The binder covered a largely nonpolar surface of acetylornithine aminotransferase from Actinomycetes, formed by several loops and short strands, flanked by helices and edged with arginines. The starting design was a 70-residue minibinder that met this surface with a long helix and a three-stranded sheet. All structures and binding outcomes here were predicted, not measured.

Target: MCTAAALAVLRTLATEGLVRRADVLGKTLRQGIESLGHPLVDHVRGRGLLLGIVLTAQQAKTAEAAARDAGYLVNAAARDVIRLAPPLIITEAQLDGFVHALPGILDTAGAQT

Starting design: SFEEFYKAYKKAGKLAWKILEDDDDDDDDDDDVIAAAIIELDPETNTVTVILLRKLGGGELVATQFTVSA

Predicted complex (target, then binder):
Amino acid sequence: MCTAAALAVLRTLATEGLVRRADVLGKTLRQGIESLGHPLVDHVRGRGLLLGIVLTAQQAKTAEAAARDAGYLVNAAARDVIRLAPPLIITEAQLDGFVHALPGILDTAGAQT
Amino acid sequence: SFEEFYKAYKKAGKLAWKILEDDDDDDDDDDDVIAAAIIELDPETNTVTVILLRKLGGGELVATQFTVSA
Repeated sequence: MCTAAALAVLRTLATEGLVRRADVLGKTLRQGIESLGHPLVDHVRGRGLLLGIVLTAQQAKTAEAAARDAGYLVNAAARDVIRLAPPLIITEAQLDGFVHALPGILDTAGAQT
Repeated sequence: SFEEFYKAYKKAGKLAWKILEDDDDDDDDDDDVIAAAIIELDPETNTVTVILLRKLGGGELVATQFTVSA
């Protein structure tokens, strides 16, 4: 039988494992985006799976729409920042799929200037 | 509806990001948020759950969750 205190301790320990997962996956995601070398990407900032792609132009809204059309939910956090907040259960394969789709998403966003 | 779920998702991401951003630009030795992440998506209820991990001044780790709706 678990008490409320025991459940809080167990949740904290599981959360530490999920935090390490977010850190590992987030580094993979950041490196993937940076390796694309896309002209709309200025840099990536953030921690864990909460990343912001800083763009070289104010195309975040068009990129959000293009990403949604491609099946990816992202958010234009500013006119030149795309916020990524994938859930902790996301797989490496799903992250890789996004990174491979991102050049096409950004190309579409840039074409709608 | 999907649009309501998407609003909840965007709101959850914004809150989590703001929590990390505000904590990240301050001094040491206070309670710190060391992680925030979306742990659950529920399109049936149009809610998104965020989990936070804080490190208290004495080094103790505390986890909390909150659920965001549109």

In each round, a script made substitutions in the template, the best design up to that point. Residues belong to the binder unless identified as the target's.

In round 1, A35->V/Q65->D gave a binder predicted to be far weaker than the template. A35, on the first strand, had rested against target V19, while Q65, on the third, only grazed target R11. The variant could not be placed reliably on the target. Crowding by the branched valine was a possible cause, but the two substitutions were not tested apart.

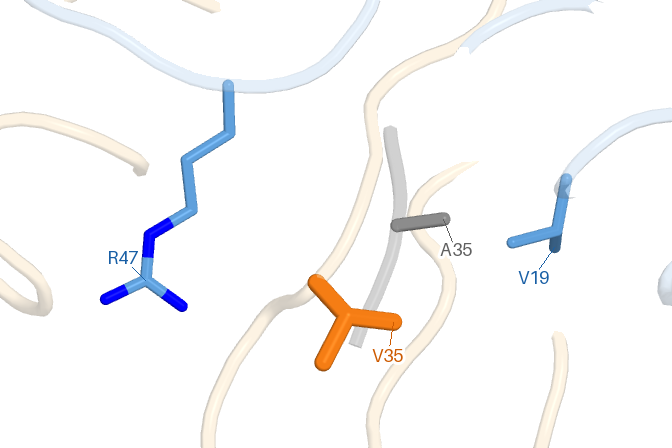
A35->V beside target V19 and R47, with the old side chain in gray, the new one in orange and target residues in blue. Here and below, any dashes link polar atoms that lie close in one sampled model; the description keeps to bonds found in a majority of the models.

With F2->M/G13->E/L61->S in round 2, the modelled interaction was undermined. The binder shifted, and M2 did not keep the phenylalanine's contacts with target R68 and L73. In the helix, E13 formed a hydrogen bond to target N75 and a salt bridge to target R83, while S61 met target T15 instead of E16. The new polar bonds apparently did not offset the losses, which included the salt bridge from E3 to target R68.

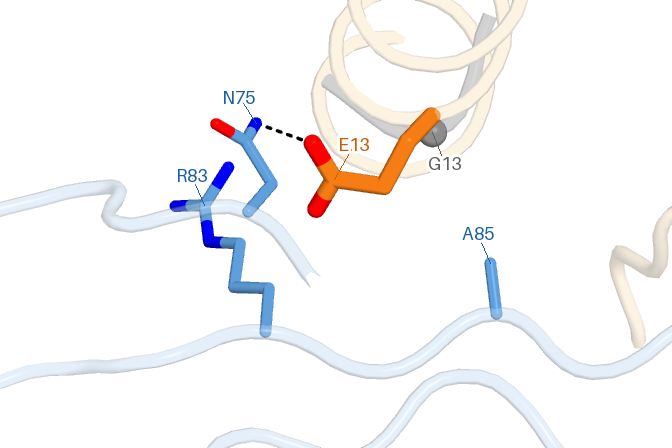
G13->E with target N75, R83 and A85.

Introducing L41->P/L61->I in round 3 sharply lowered predicted affinity. The two strand leucines had contacted target P87 and E16, respectively, and no dependable complex emerged without them. Proline lacks the backbone NH used in strand pairing and may have disturbed the sheet.

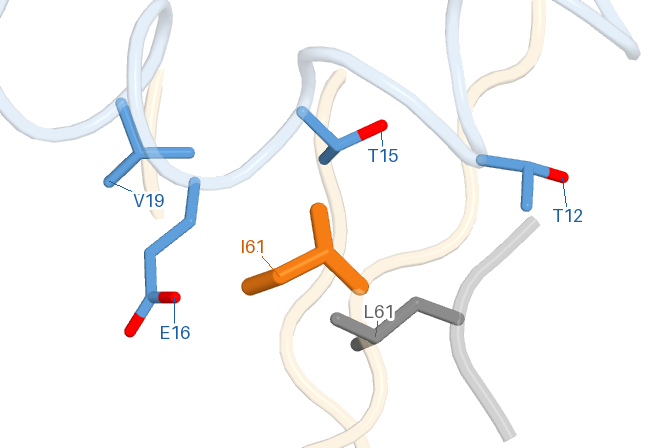
L61->I near target T12, T15, E16 and V19.

Round 4 altered the binder by G13->T/L20->I/I51->V, and its computed grip loosened. G13 had lain near target R83 and A85, L20 against target L50, and I51 against target T15. The variant's placement was uncertain, so contacts could not explain the decline.

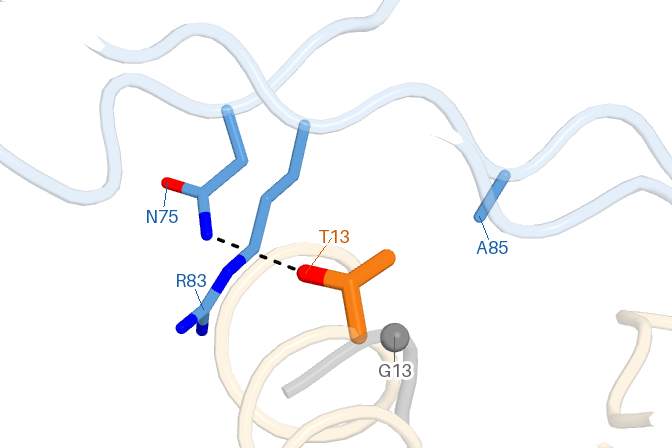
G13->T with target N75, R83 and A85.

In round 5, F2->M/I38->K was a major setback for predicted binding. I38, on the first strand, had covered target A85 and P87 and shared a backbone hydrogen bond with target L88. No clear binding mode remained. Burying a lysine charge on this nonpolar loop was plausibly costly, although the loss of the F2 ring could also have contributed.

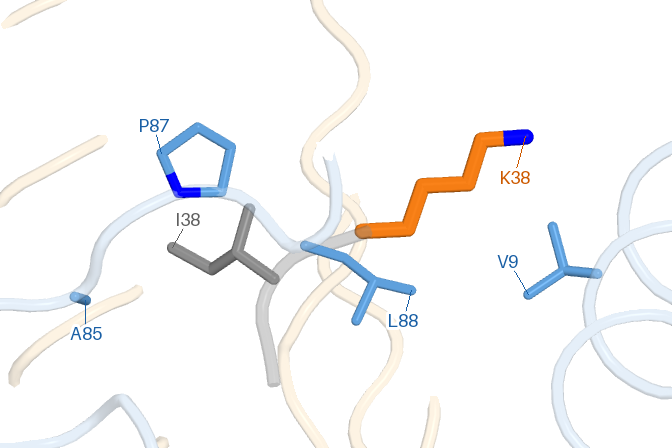
I38->K near target A85, P87 and L88.

Modelled binding for E3->K/F5->M/A63->F in round 6 was far weaker than for the template. E3 had paired with target R68, F5 had brushed target L73, and A63 had sat against target T15. Repulsion between lysine and arginine, or crowding at position 63, could have been responsible, but no reliable structure was available to distinguish them.

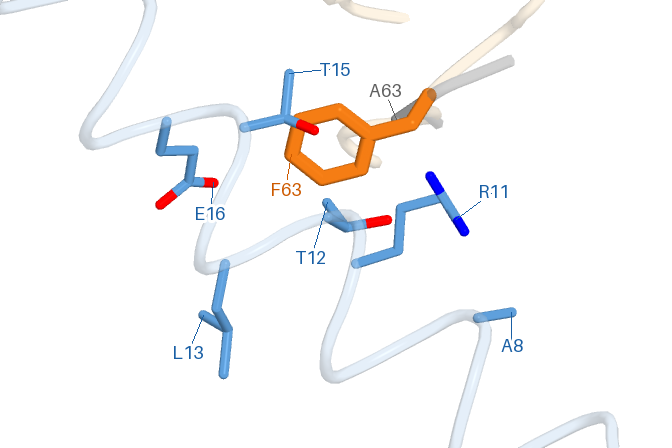
A63->F laid onto the template's pose, near target R11, T12, T15 and E16.

In round 7, A16->L/I34->L yielded a binder predicted to be tighter, which became the template. Helix residue L16 kept the alanine's contact with target L50 and offered it a larger nonpolar surface. I34 had skimmed target R47, whereas L34 had no persistent partner. Elsewhere, Y6 gained a hydrogen bond to target N75, K10 a backbone hydrogen bond to target R83, and D23 a salt bridge to target R47, while K14 left target R83. Leucine-to-leucine packing was a plausible source of the gain, though it was not isolated.

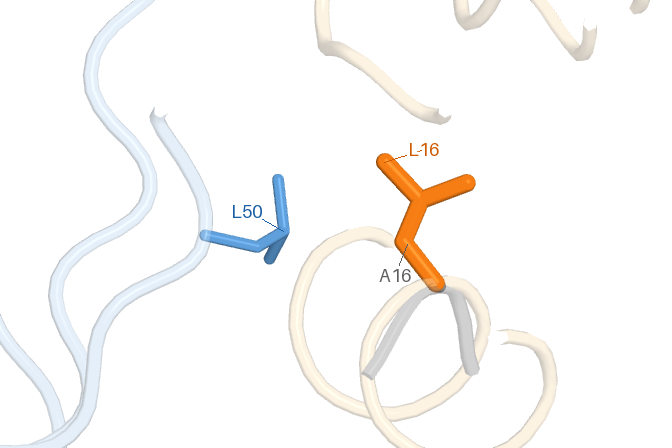
A16->L beside target L50.

Owing to W17->N alone, the predicted interaction was severely undermined in round 8. The tryptophan had extended from the helix across target R45, G46, L50, L51, G52 and R83. The variant found no well-defined position, probably because a small polar amide could not replace a broad aromatic face.

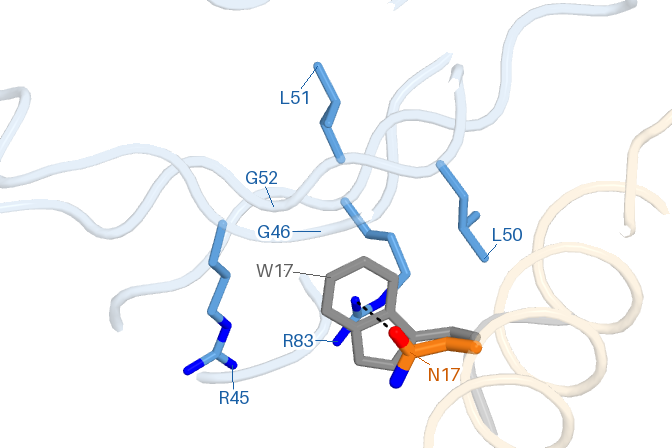
W17->N with target R45, G46, L50, L51, G52 and R83.

Introducing V33->F/L41->V/L53->I in round 9 lowered computed affinity. I53 reached target T15 and L18 as well as V19. However, F33 lost the backbone hydrogen bond to target R47, the shorter V41 no longer reached target P87, and Y9 lost its hydrogen bond to the backbone of target L73. These losses seemed to outweigh the added packing.

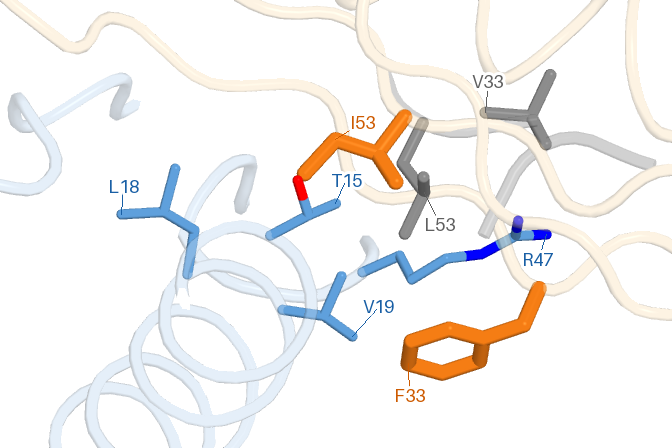
L53->I and V33->F with target T15, L18, V19 and R47.

Round 10 brought F2->L/L20->K/Q65->R, and the modelled grip loosened greatly. F2 had leaned on target R68 and L73, and L20 on target R47 and L50, while Q65 had no consistent contact. The resulting complex was poorly defined. One possible liability was K20, which would put a positive charge beside target R47 and reduce nonpolar cover.

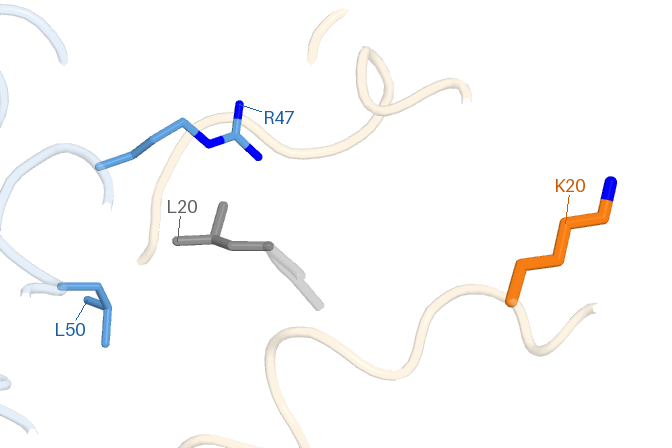
L20->K laid onto the template's pose, beside target R47 and L50.

In round 11, L20->I/V62->I was neutral for predicted binding and was not carried forward. I20 stayed against target R47 but no longer met target L50, and position 62 engaged the target in neither form. Position 20 thus appeared to tolerate another aliphatic side chain of the same size.

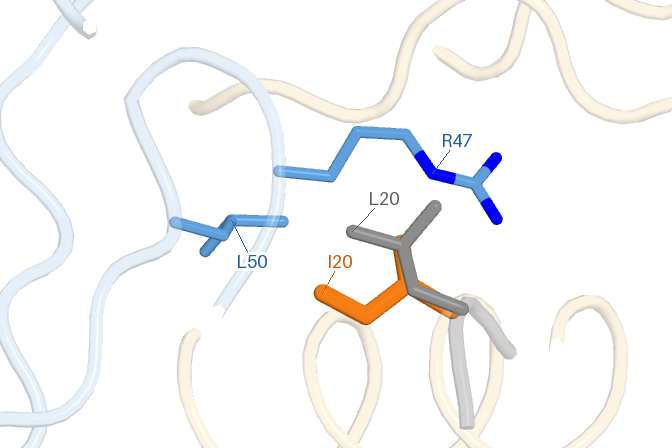
L20->I beside target R47 and L50.

Computed binding strength for L53->F in round 12 exceeded that of the template, and the substitution was kept. On the second strand, the leucine had contacted only target V19, whereas the phenylalanine spanned target T15, L18, V19 and L88. The ring probably filled the nonpolar space between the target's helix and loop more completely. L34 also came to rest on target V19, and Y9 exchanged packing against target A85 for N75.

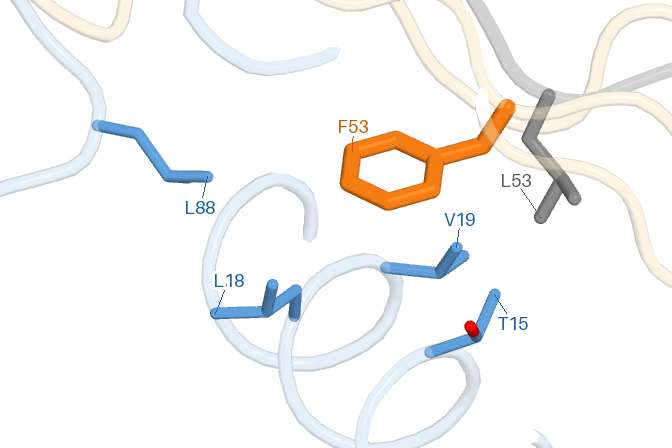
L53->F with target T15, L18, V19 and L88.

In round 13, Y6->F/V33->I/I39->V was predicted to bind on par with the template, which was retained. F6 still lay against target E64 and L73 but, lacking a hydroxyl, lost the hydrogen bonds to target V74 and N75. I33 preserved the backbone bond to target R47, and V39 still touched target L88. The ring at position 6 seemed to matter more than its hydroxyl.

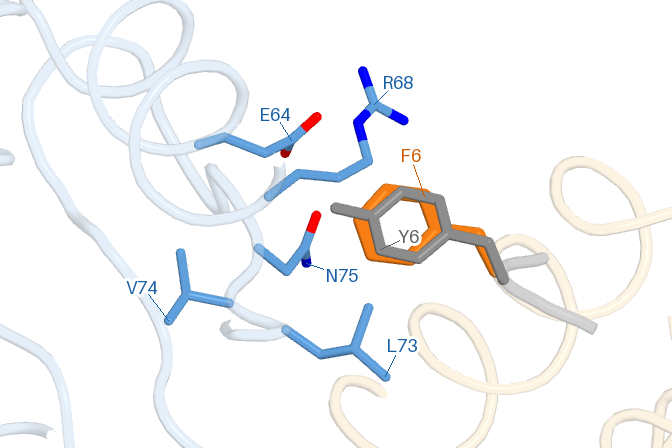
Y6->F with target E64, R68, L73, V74 and N75.

With W17->F/L20->I in round 14, the computed interaction was greatly weakened. No trustworthy arrangement replaced the one in which W17 had covered the patch around target L50 and R83. Because L20->I had been tolerated in round 11, the smaller ring at position 17 was the likelier cause in this template.

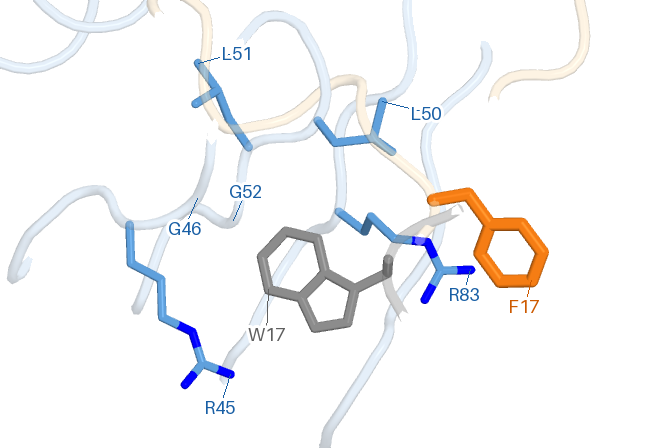
W17->F laid onto the template's pose, with target R45, G46, L50, L51, G52 and R83.

Introducing F2->D in round 15 left predicted affinity about the same, and the template stood. The aspartate only brushed target R68 and lost target L73, but Y6 picked up packing against target R68. This may have compensated, and it suggested that losing F2 had not been the main problem in earlier rounds.

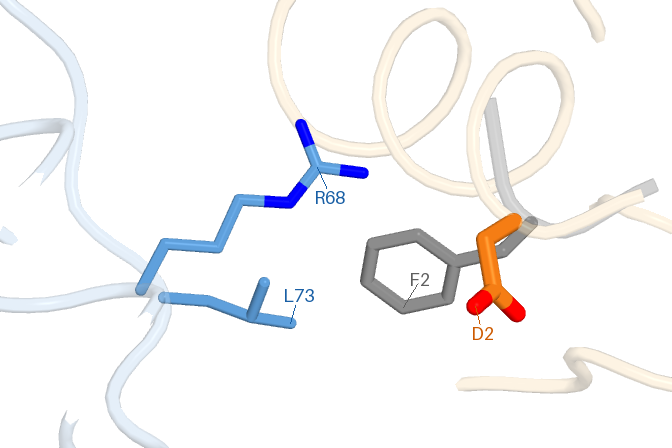
F2->D beside target R68 and L73.

Round 16 altered the binder by L16->I/A35->S/F53->W, and its expected grip became far looser. L16 had contacted target L50, while A35 and F53 had converged on target V19. The variant could not be positioned with confidence. Isoleucine's lower helix propensity, serine's polarity and tryptophan's bulk were all possible causes.

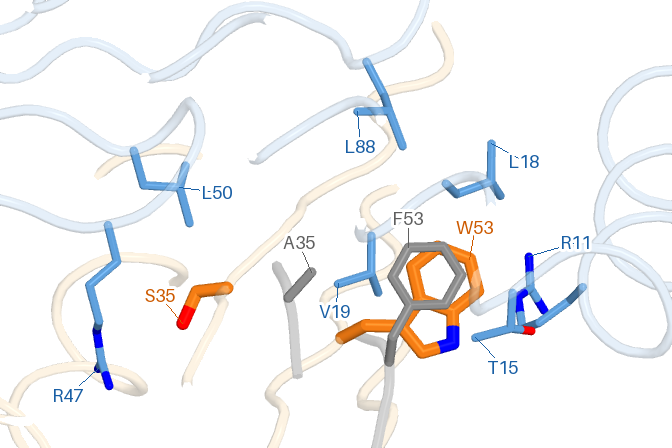
F53->W and A35->S with target T15, L18, V19 and L88.

In round 17, Y6->F/K10->R/L41->F was a neutral change for modelled binding and was not adopted. R10 kept the lysine's contacts and added a salt bridge to target E64, and F41 settled against target P87, which L41 had only grazed in this template. F6 again gave up the tyrosine's hydrogen bonds, and Y9 lost its bond to the backbone of target A85. The added contacts brought no net benefit.

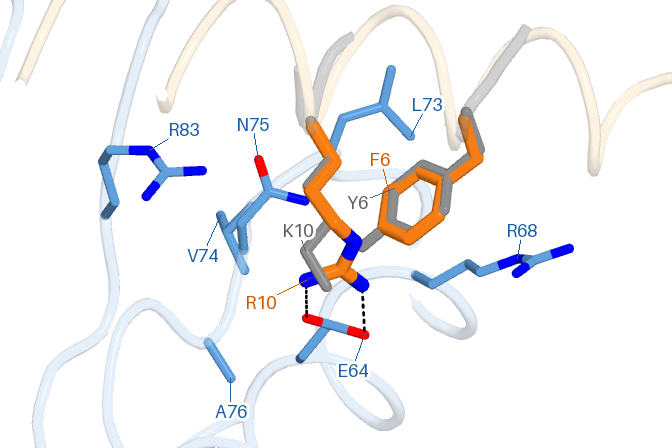
Y6->F and K10->R with target E64, L73, V74, N75 and R83.

Predicted binding for E4->K/G13->V/W17->F in round 18 was stronger than for the template, and all three substitutions were carried forward. V13 packed against target R83 and A85, which glycine had scarcely reached. F17 retained target L50, L51 and R83 but released target R45, G46 and G52, while position 4 remained without a steady partner. E21 gained a salt bridge to target R83, although Y6 and Y9 lost hydrogen bonds to target N75 and A85, respectively. The contrast with round 14 suggested that valine, one helical turn from position 17, supplied packing that made the smaller ring workable, but G13->V was never tested alone.

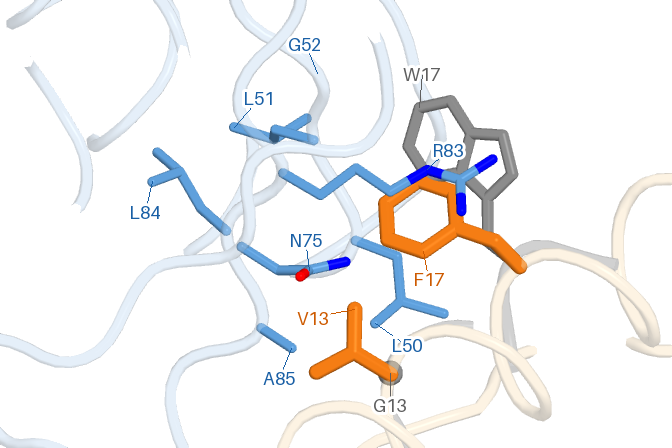
W17->F and G13->V with target L50, L51, R83 and A85.

In round 19, F53->P gave a binder predicted to be far weaker than the template. It removed the ring that had bridged target T15, L18, V19 and L88, and no convincing complex remained. Proline probably also disrupted the second strand.

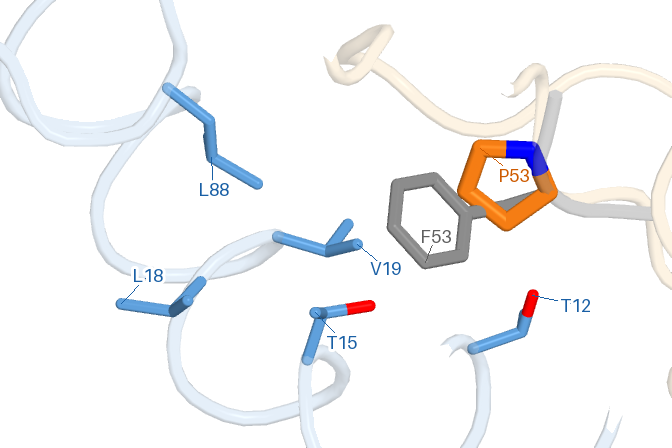
F53->P with target T15, L18, V19 and L88.

The best design overall came from round 18. It carried E4->K/G13->V/A16->L/W17->F/I34->L/L53->F, had a confidently modelled interface, and was predicted to bind far better than the starting design.

Final design: SFEKFYKAYKKAVKLLFKILEDDDDDDDDDDDVLAAAIIELDPETNTVTVILFRKLGGGELVATQFTVSA

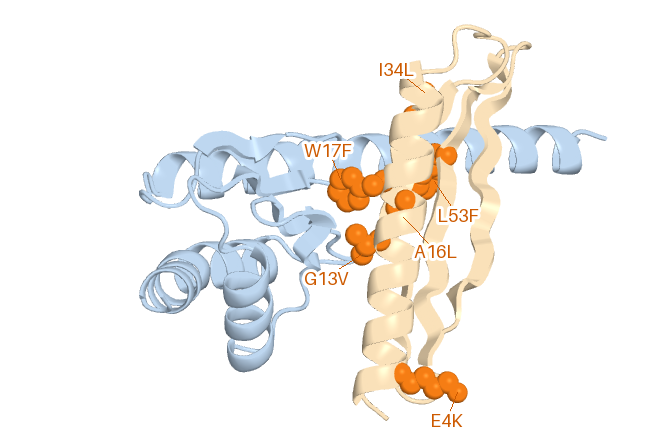
The final complex, with the target in pale blue, the binder in pale orange and side chains that differ from the start as orange spheres.

Taken together, the predictions favored a continuous nonpolar helix face against target L50, L51, R83 and A85, with valine at binder position 13, leucine at 16, an aromatic ring at 17 and an aliphatic residue at 20. Phenylalanine at 17 was favored only in the variant that also carried V13. On the sheet, they favored F53 between target T15, L18, V19 and L88, with the small A35 against target V19 and the nonpolar I38 bonded through its backbone to target L88. The rings of Y6 and Y9 covered target L73, while the acidic E3, E21, D23 and D24 paired with target R68, R83 and R47 around the rim. Position 2 and the Y6 hydroxyl appeared more negotiable.

The clearest things to avoid were a small polar residue at 17 and proline at 53. Lysine at 20 or 38, proline at 41 and replacements for A35 also accompanied large predicted losses, although only in combination with other substitutions.